The binder covered a patch of β-strands and neighboring loops on a transthyretin/hydroxyisourate hydrolase domain-containing protein from Alphaproteobacteria. Nonpolar side chains lay there among histidines, serines and arginines. The binder was a nanobody of 124 residues, numbered sequentially rather than by an antibody scheme. All structures and binding effects described here were computed, and none was measured.

Target sequence: MAVVSSHTLNGVDGTHAGGIAVSLRNLNTGETLFDTAMDDGGRLVQDIAEDLIDPAAKYELVFGTGAYWQARDITRSGAQIMDEVVVRFAMPNAAARYHIPVILSPNSYSIWWSGE

Starting nanobody: QVQLVESGGGLVQAGGSLRLSCAASGRTSRIDLMGWFRQAPGKEREFVAAIVLIIGNTYYADSVKGRFTISRDNAKNTVYLQMNSLKPEDTAVYYCAAYDLWYDDDDDDDDQYWGQGTQVTVSS

Computed backbone of the complex, before any changes:
């Protein structure tokens, strides 16, 4: 089993950013491994069978962040042009945990992998 | 399973400076994000600043931007809040927070840890 997990946080007010649409796709095959939403606490934990993971493939984890900001009455500079946040990555160990948290601001974001 | 100990609070005149420290101990290897919140009497706890430990990115509430600086010393498992140009409205208990963003659904551990708080009082 691989585990893909994440936590989405609001970088303006320090709260958990819940309910954001999130999906994972294998770019080599076009297969969607999951298509769901962050829970109310902004958390995602998805178990993936090892035989669904190709260590040589590229994957995209996609966060539908535009709707999150549109639902909120915040001060922002300029037009909202970022409707999604996307990380393209590999899963070379089909039995590892891939934790990819995100901090969201209206005009920027941070995504990182903890390495362990 | 993570303990946070704040220090550096105190009484300071408006326009002055203070430097808060928060030392983390225990099972710190899964802590990705640390930061500061504050709570004035009769108000809700509000976000002040945060830093992503591995990459160093920082976040600030609008009310403190340009006056406060969060920084880290990963070797000491410590974050700092340098507070400059302090105003009476900055008076609050300041709480260190740490996030285990590598939270597991089946885990009894919390995904957030809080210190006991340190009082900052800014006199006019």
């Amino acid at each position: 089993m691989a585990v893909v997990s994440s936590h989405t946080l609001n970088g303006v007010d320090g709260t958990h950013a819940g309910g954001i649409a999130v999906s994972l796709r294998n770019l080599n095959t076009g297969e969607t491994l999951f298509d769901t939403a962050m829970d109310d606490g902004g958390r995602l934990v998805q178990d993936i069978a090892e035989d669904l993971i190709d260590p040589a493939a590229k994957y995209e984890l996609v966060f539908g962040t535009g709707a999150y900001w549109q639902a909120r009455d915040i001060t922002r500079s300029g037009a909202q042009i970022m409707d999604e946040v996307v990380v393209r990555f590999a899963m070379p160990n089909a039995a590892a945990r891939y934790h990819i948290p995100v901090i969201l601001s209206p005009n920027s974001y941070s995504i990182w992998w903890s390495g362990e | 399973q993570v303990q946070l100990v704040e220090s550096g609070g105190g009484l300071v005149q408006a326009g002055g400076s203070l430097r808060l420290s928060c030392a983390a101990s225990g099972r710190t290897s899964r802590i990705d994000l640390m930061g500061w919140f504050r709570q004035a009497p009769g108000k809700e706890r509000e976000f002040v600043a945060a830093i992503v430990l591995i990459i160093g990115n920082t976040y600030y509430a609008d009310s403190v931007k340009g006056r406060f600086t969060i920084s880290r010393d990963n070797a000491k498992n410590t974050v700092y809040l340098q507070m400059n140009s302090l105003k009476p409205e900055d008076t609050a208990v300041y709480y260190c927070a740490a996030y285990d963003l590598w939270y597991d659904d089946d885990d009894d551990d919390d995904d957030q840890y809080w210190g006991q708080g340190t009082q900052v009082t800014v006199s006019s």

In the starting model, the nanobody's CDR2 lay against target Ile103, Ser110, Trp112 and Ser114, while framework Phe37 and Phe47 covered the target loop from Val12 to Gly14. CDR3 reached target His7, Leu9, Arg43, Arg97, His99 and Pro101. Each candidate was made from the best design so far, the parent sequence, and compared with it. Substitutions always refer to the nanobody.

Tyr99Val, in CDR3, was predicted to leave the stability of the complex about unchanged. The tyrosine had only grazed target Gly14 and His16, and the valine merely brushed target His7, so one marginal contact apparently replaced another.

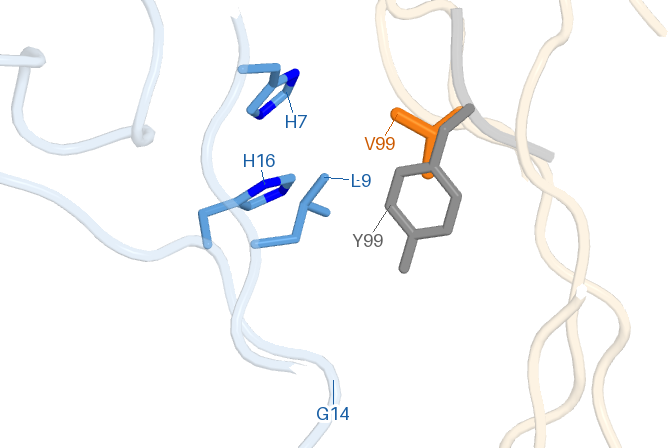
Tyr99Val near target His7, Leu9, Gly14 and His16, with the old side chain gray, the new one orange and target residues blue. Here and below, any dashes link polar atoms that lie close in one sampled model; the description keeps to bonds found in a majority of the models.

Tyr103Trp, also in CDR3, made no appreciable difference to predicted stability. The larger ring rested on target Val45 instead of Arg43, and the backbone hydrogen bond to target Arg97 persisted. The parent sequence was kept.

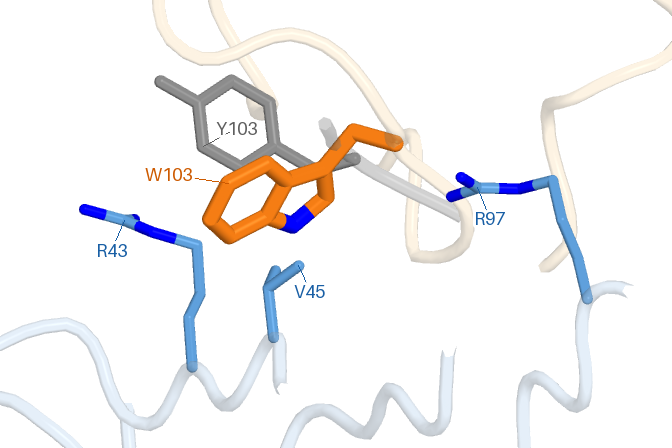
Tyr103Trp with target Arg43, Val45 and Arg97.

Tyr59Arg, in CDR2, was predicted to destabilize the complex. The tyrosine had packed against target Ile103 and hydrogen-bonded to Ser110. The candidate could not be placed reliably, so its contacts were unknown, but a flexible, charged chain was plausibly a poor replacement for a flat ring beside an isoleucine.

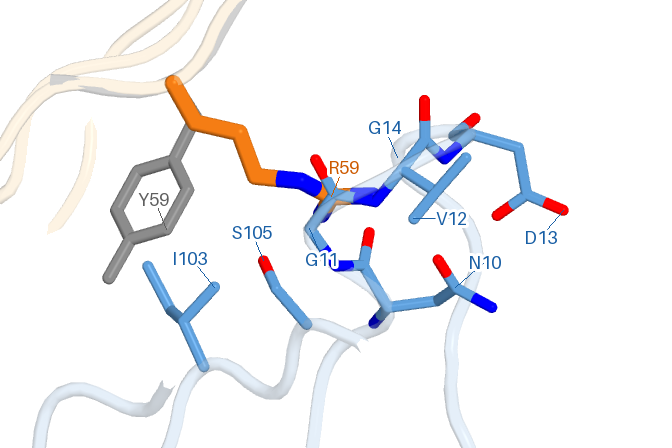
Tyr59Arg, overlaid on the parent's pose, near target Val12, Asp13 and Ile103.

Tyr59Ser was likewise predicted to destabilize the complex, and its binding geometry was also uncertain. Serine retained a hydroxyl but probably lacked the reach to serve target Ser110 and the bulk to cover Ile103.

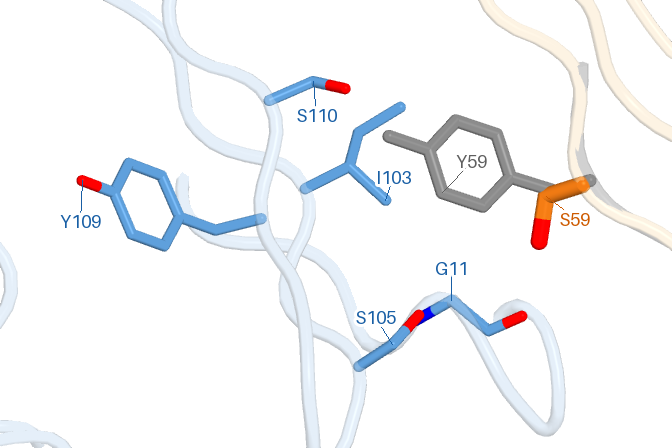
Tyr59Ser, overlaid on the parent's pose, near target Ile103, Ser105 and Ser110.

Val52Ala, in CDR2, was predicted to destabilize the complex severely. The valine had sat against target Trp112, and no dependable pose emerged for the alanine candidate. Removing two methyl groups may have left a gap beside the indole or loosened the support for CDR2.

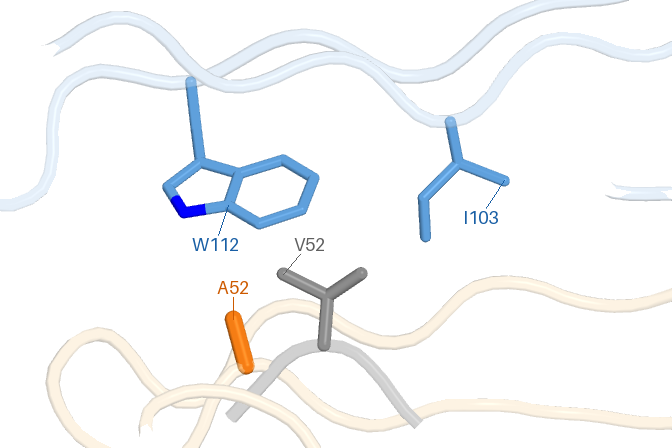
Val52Ala with target Ile103 and Trp112.

With Asp32Trp, in CDR1, the prediction was a destabilized complex. The aspartate had been only loosely near target His99, Pro101, Trp112 and Ser114, whereas tryptophan packed against His7, Leu9, Pro101 and Trp112. Nanobody Tyr99 gained contact with target His7, but nanobody Leu101 lost its packing on His7 and Leu9 and its backbone hydrogen bond to target His99. The new ring seemed to compete for a surface that CDR3 already filled.

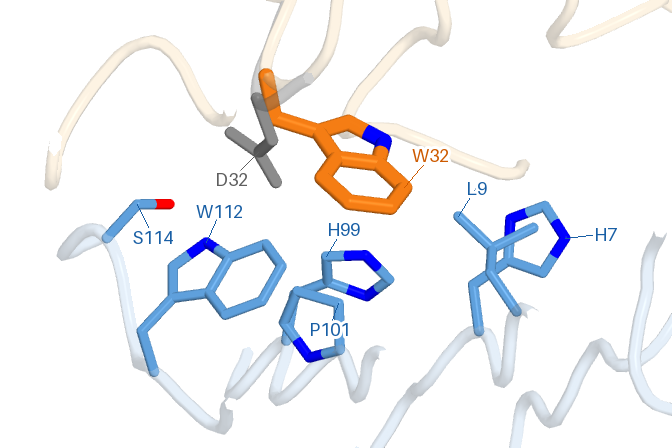
Asp32Trp among target His7, Leu9, His99, Pro101 and Trp112.

Tyr59Phe had essentially no predicted effect on stability. The ring stayed on target Ile103, while the hydrogen bond to Ser110 disappeared with the hydroxyl. Elsewhere, nanobody Tyr99 gained packing on target Leu9, and CDR3 lost some contact with target Arg43 and Arg97. Set beside arginine and serine, this suggested that the ring mattered more than the hydroxyl.

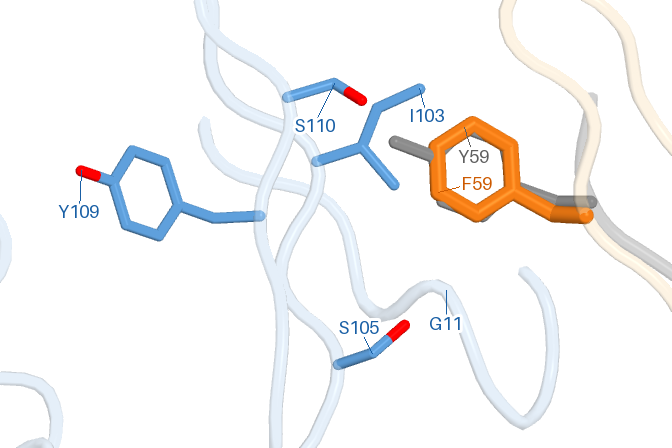
Tyr59Phe with target Gly11, Ile103 and Ser110.

Tyr99Ser was predicted to be roughly neutral. Serine made no persistent contact with the target, and nanobody Leu33 came away from target Ile103. As with valine, removing a lightly engaged ring appeared to cost this parent sequence little.

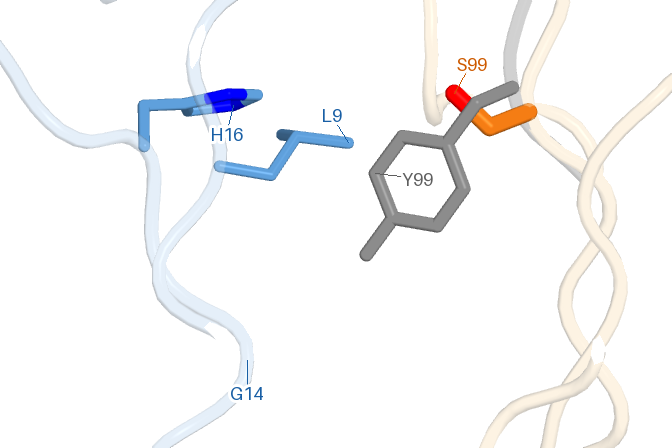
Tyr99Ser near target Leu9, Gly14 and His16.

Tyr103Gln left the complex about as stable as before in the prediction. Glutamine only skimmed target Arg43, Val45 and Arg97, without the earlier backbone hydrogen bond, and nanobody Asp111 stopped packing against Arg43. These contacts seemed to contribute little.

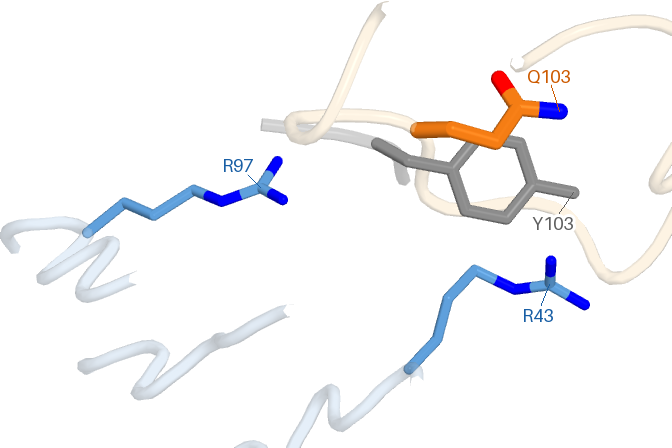
Tyr103Gln with target Arg43 and Arg97.

Asp104Tyr, in CDR3, was predicted neither to stabilize nor to destabilize the complex. A faint contact with target Arg97 gave way to an equally faint one with Val45, consistent with a peripheral position. The starting nanobody remained the parent sequence.

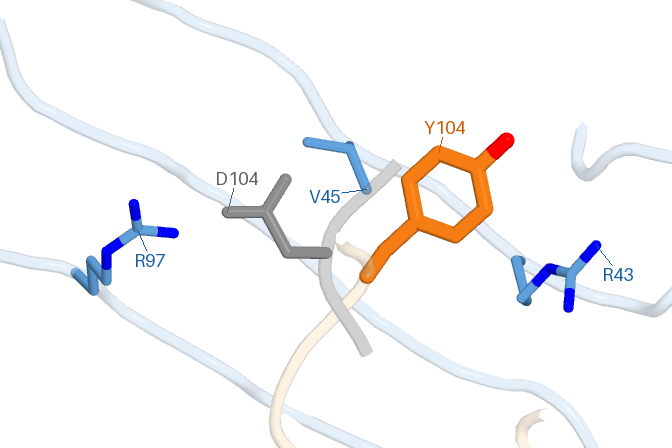
Asp104Tyr near target Arg43, Val45 and Arg97.

Leu33Val, in CDR1, was predicted to stabilize the complex. Leucine had packed against target Ile103, whereas the shorter, β-branched valine met Trp112. Nanobody Tyr59 gained packing on target Gly11, nanobody Tyr99 settled against target Leu9, and nanobody Asp111 shifted its packing from target Arg43 to His7. The smaller side chain may have let the surrounding loops seat more closely. This candidate became the parent sequence.

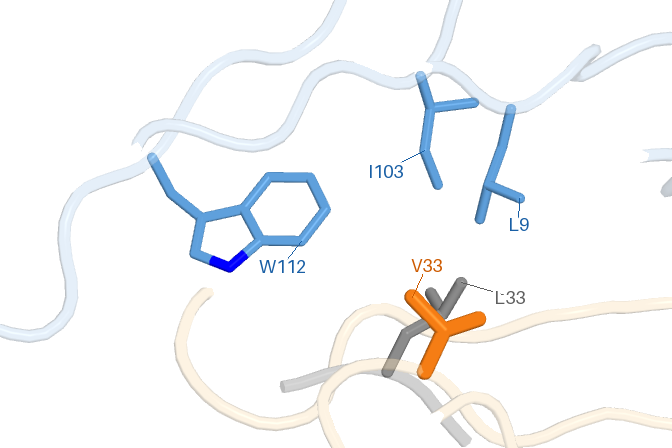
Leu33Val with target Leu9, Ile103 and Trp112.

Tyr99Asn was predicted to destabilize the complex sharply. In the new parent sequence, the tyrosine packed against target Leu9 and His16 and hydrogen-bonded to the backbone of Gly14, while asparagine hardly reached Leu9 and His16. Nanobody Leu101 gained contact with target His99, but other CDR3 contacts were lost, including the hydrogen bond from nanobody Gln112 to target His16. The tyrosine had apparently become important once seated, although valine and serine were not retried in this background.

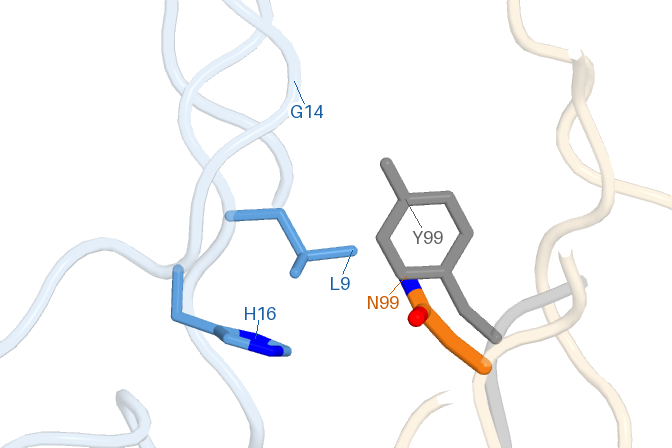
Tyr99Asn with target Leu9, Gly14 and His16.

For Asp32Glu, the prediction was a stabilized complex. Aspartate had fallen just short of target His99 and Trp112, and glutamate hydrogen-bonded to both, although nanobody Trp102 lost contact with target Glu116. The extra methylene probably brought the carboxylate within reach of the ring NH groups without tryptophan's bulk. The substitution joined Val33 in the parent sequence.

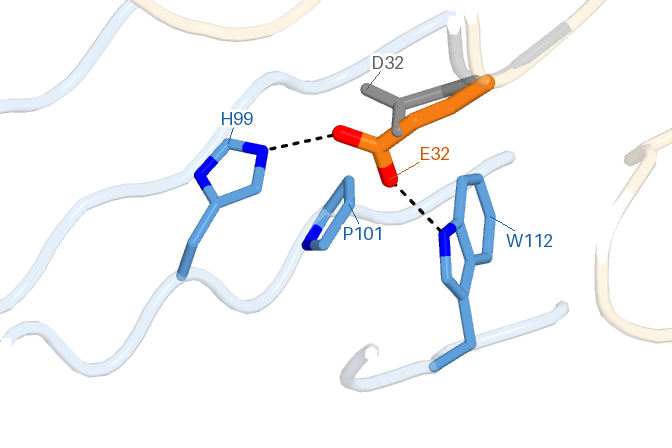
Asp32Glu with target His99, Pro101 and Trp112.

Tyr103Leu produced no clear change in predicted stability. Leucine gave up the packing on target Arg43 and Val45 and the backbone hydrogen bond to Arg97. That arginine instead formed a backbone hydrogen bond with nanobody Trp102 and a salt bridge with nanobody Asp104, which may have compensated. The parent sequence kept its tyrosine.

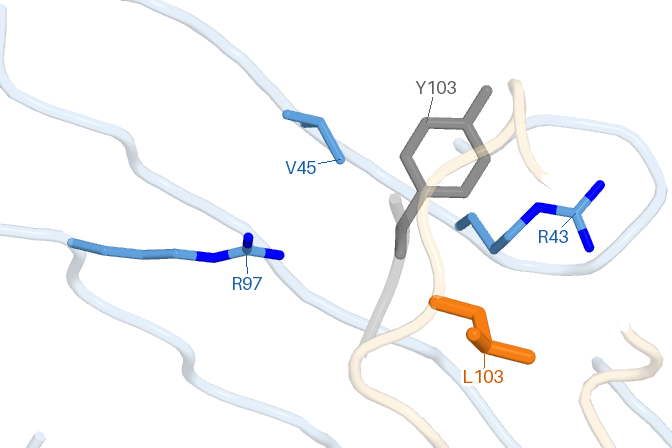
Tyr103Leu with target Arg43, Val45 and Arg97.

Glu32Pro was predicted to destabilize the complex greatly. Proline touched target Trp112 but could not reproduce the hydrogen bonds to it and to His99. Nanobody Val52 also lost packing on target Ile103, as did nanobody Tyr103 on target Arg43. The rigid ring may have distorted CDR1 as well as removing the carboxylate.

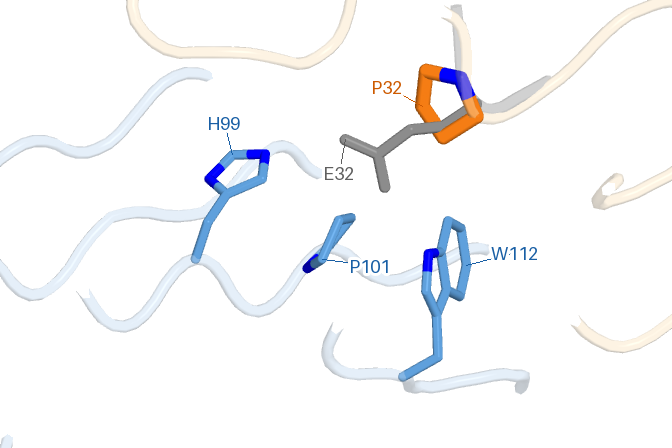
Glu32Pro with target His99, Pro101 and Trp112.

Asn57Asp/Asp105Tyr, in CDR2 and CDR3 respectively, was predicted to stabilize the complex. Asp57 kept the hydrogen bond to target Ser110 and added packing against it, while nanobody Tyr59 gained packing and a backbone hydrogen bond at the same serine. Tyr105 brushed target Val45, where the aspartate had made no lasting contact. A carboxylate is a good acceptor for a serine hydroxyl, but neither substitution was tried alone, so the gain could not be assigned. Both were carried forward.

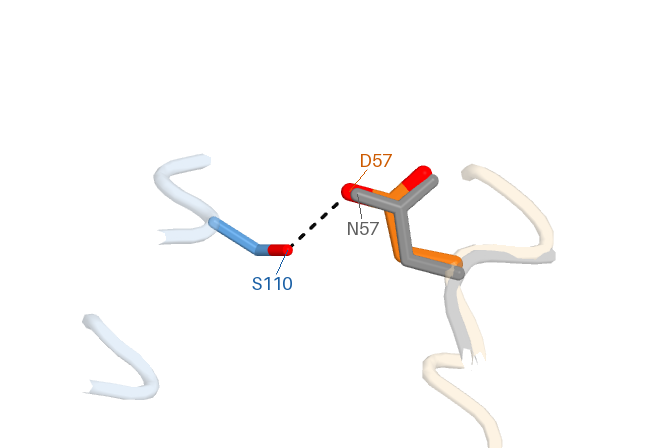
Asn57Asp beside target Ser110.

The best design overall carried Asp32Glu/Leu33Val/Asn57Asp/Asp105Tyr. It was predicted to form a far more stable complex than the starting nanobody, and its interface was modelled with confidence.

Final nanobody: QVQLVESGGGLVQAGGSLRLSCAASGRTSRIEVMGWFRQAPGKEREFVAAIVLIIGDTYYADSVKGRFTISRDNAKNTVYLQMNSLKPEDTAVYYCAAYDLWYDYDDDDDDQYWGQGTQVTVSS

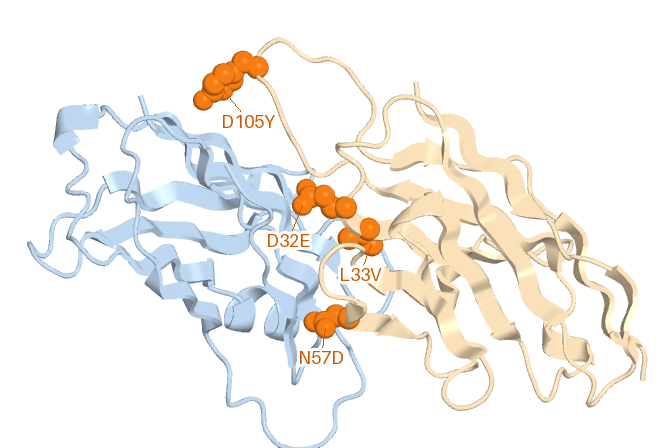
The final complex, with the target pale blue, the nanobody pale orange and the substituted side chains as orange spheres.

The predictions favored close nonpolar packing on target Ile103 and Trp112, supplied by valines at nanobody positions 33 and 52, with an aromatic ring at 59 against Ile103. They favored glutamate at nanobody position 32, long enough to hydrogen-bond to target His99 and Trp112, and, with Val33 present, tyrosine at 99 against target Leu9, Gly14 and His16. Nanobody Asp57 at target Ser110 was supported only together with Tyr105. Nanobody Phe37, Phe47, Leu101 and Trp102 stayed in the interface but were never varied, while substitutions at 103 and 104, facing the target's arginines, made little difference. The predictions disfavored shrinking nanobody Val52 to alanine, replacing the ring at 59 with arginine or serine, exchanging a seated Tyr99 for asparagine, and putting tryptophan or proline at 32.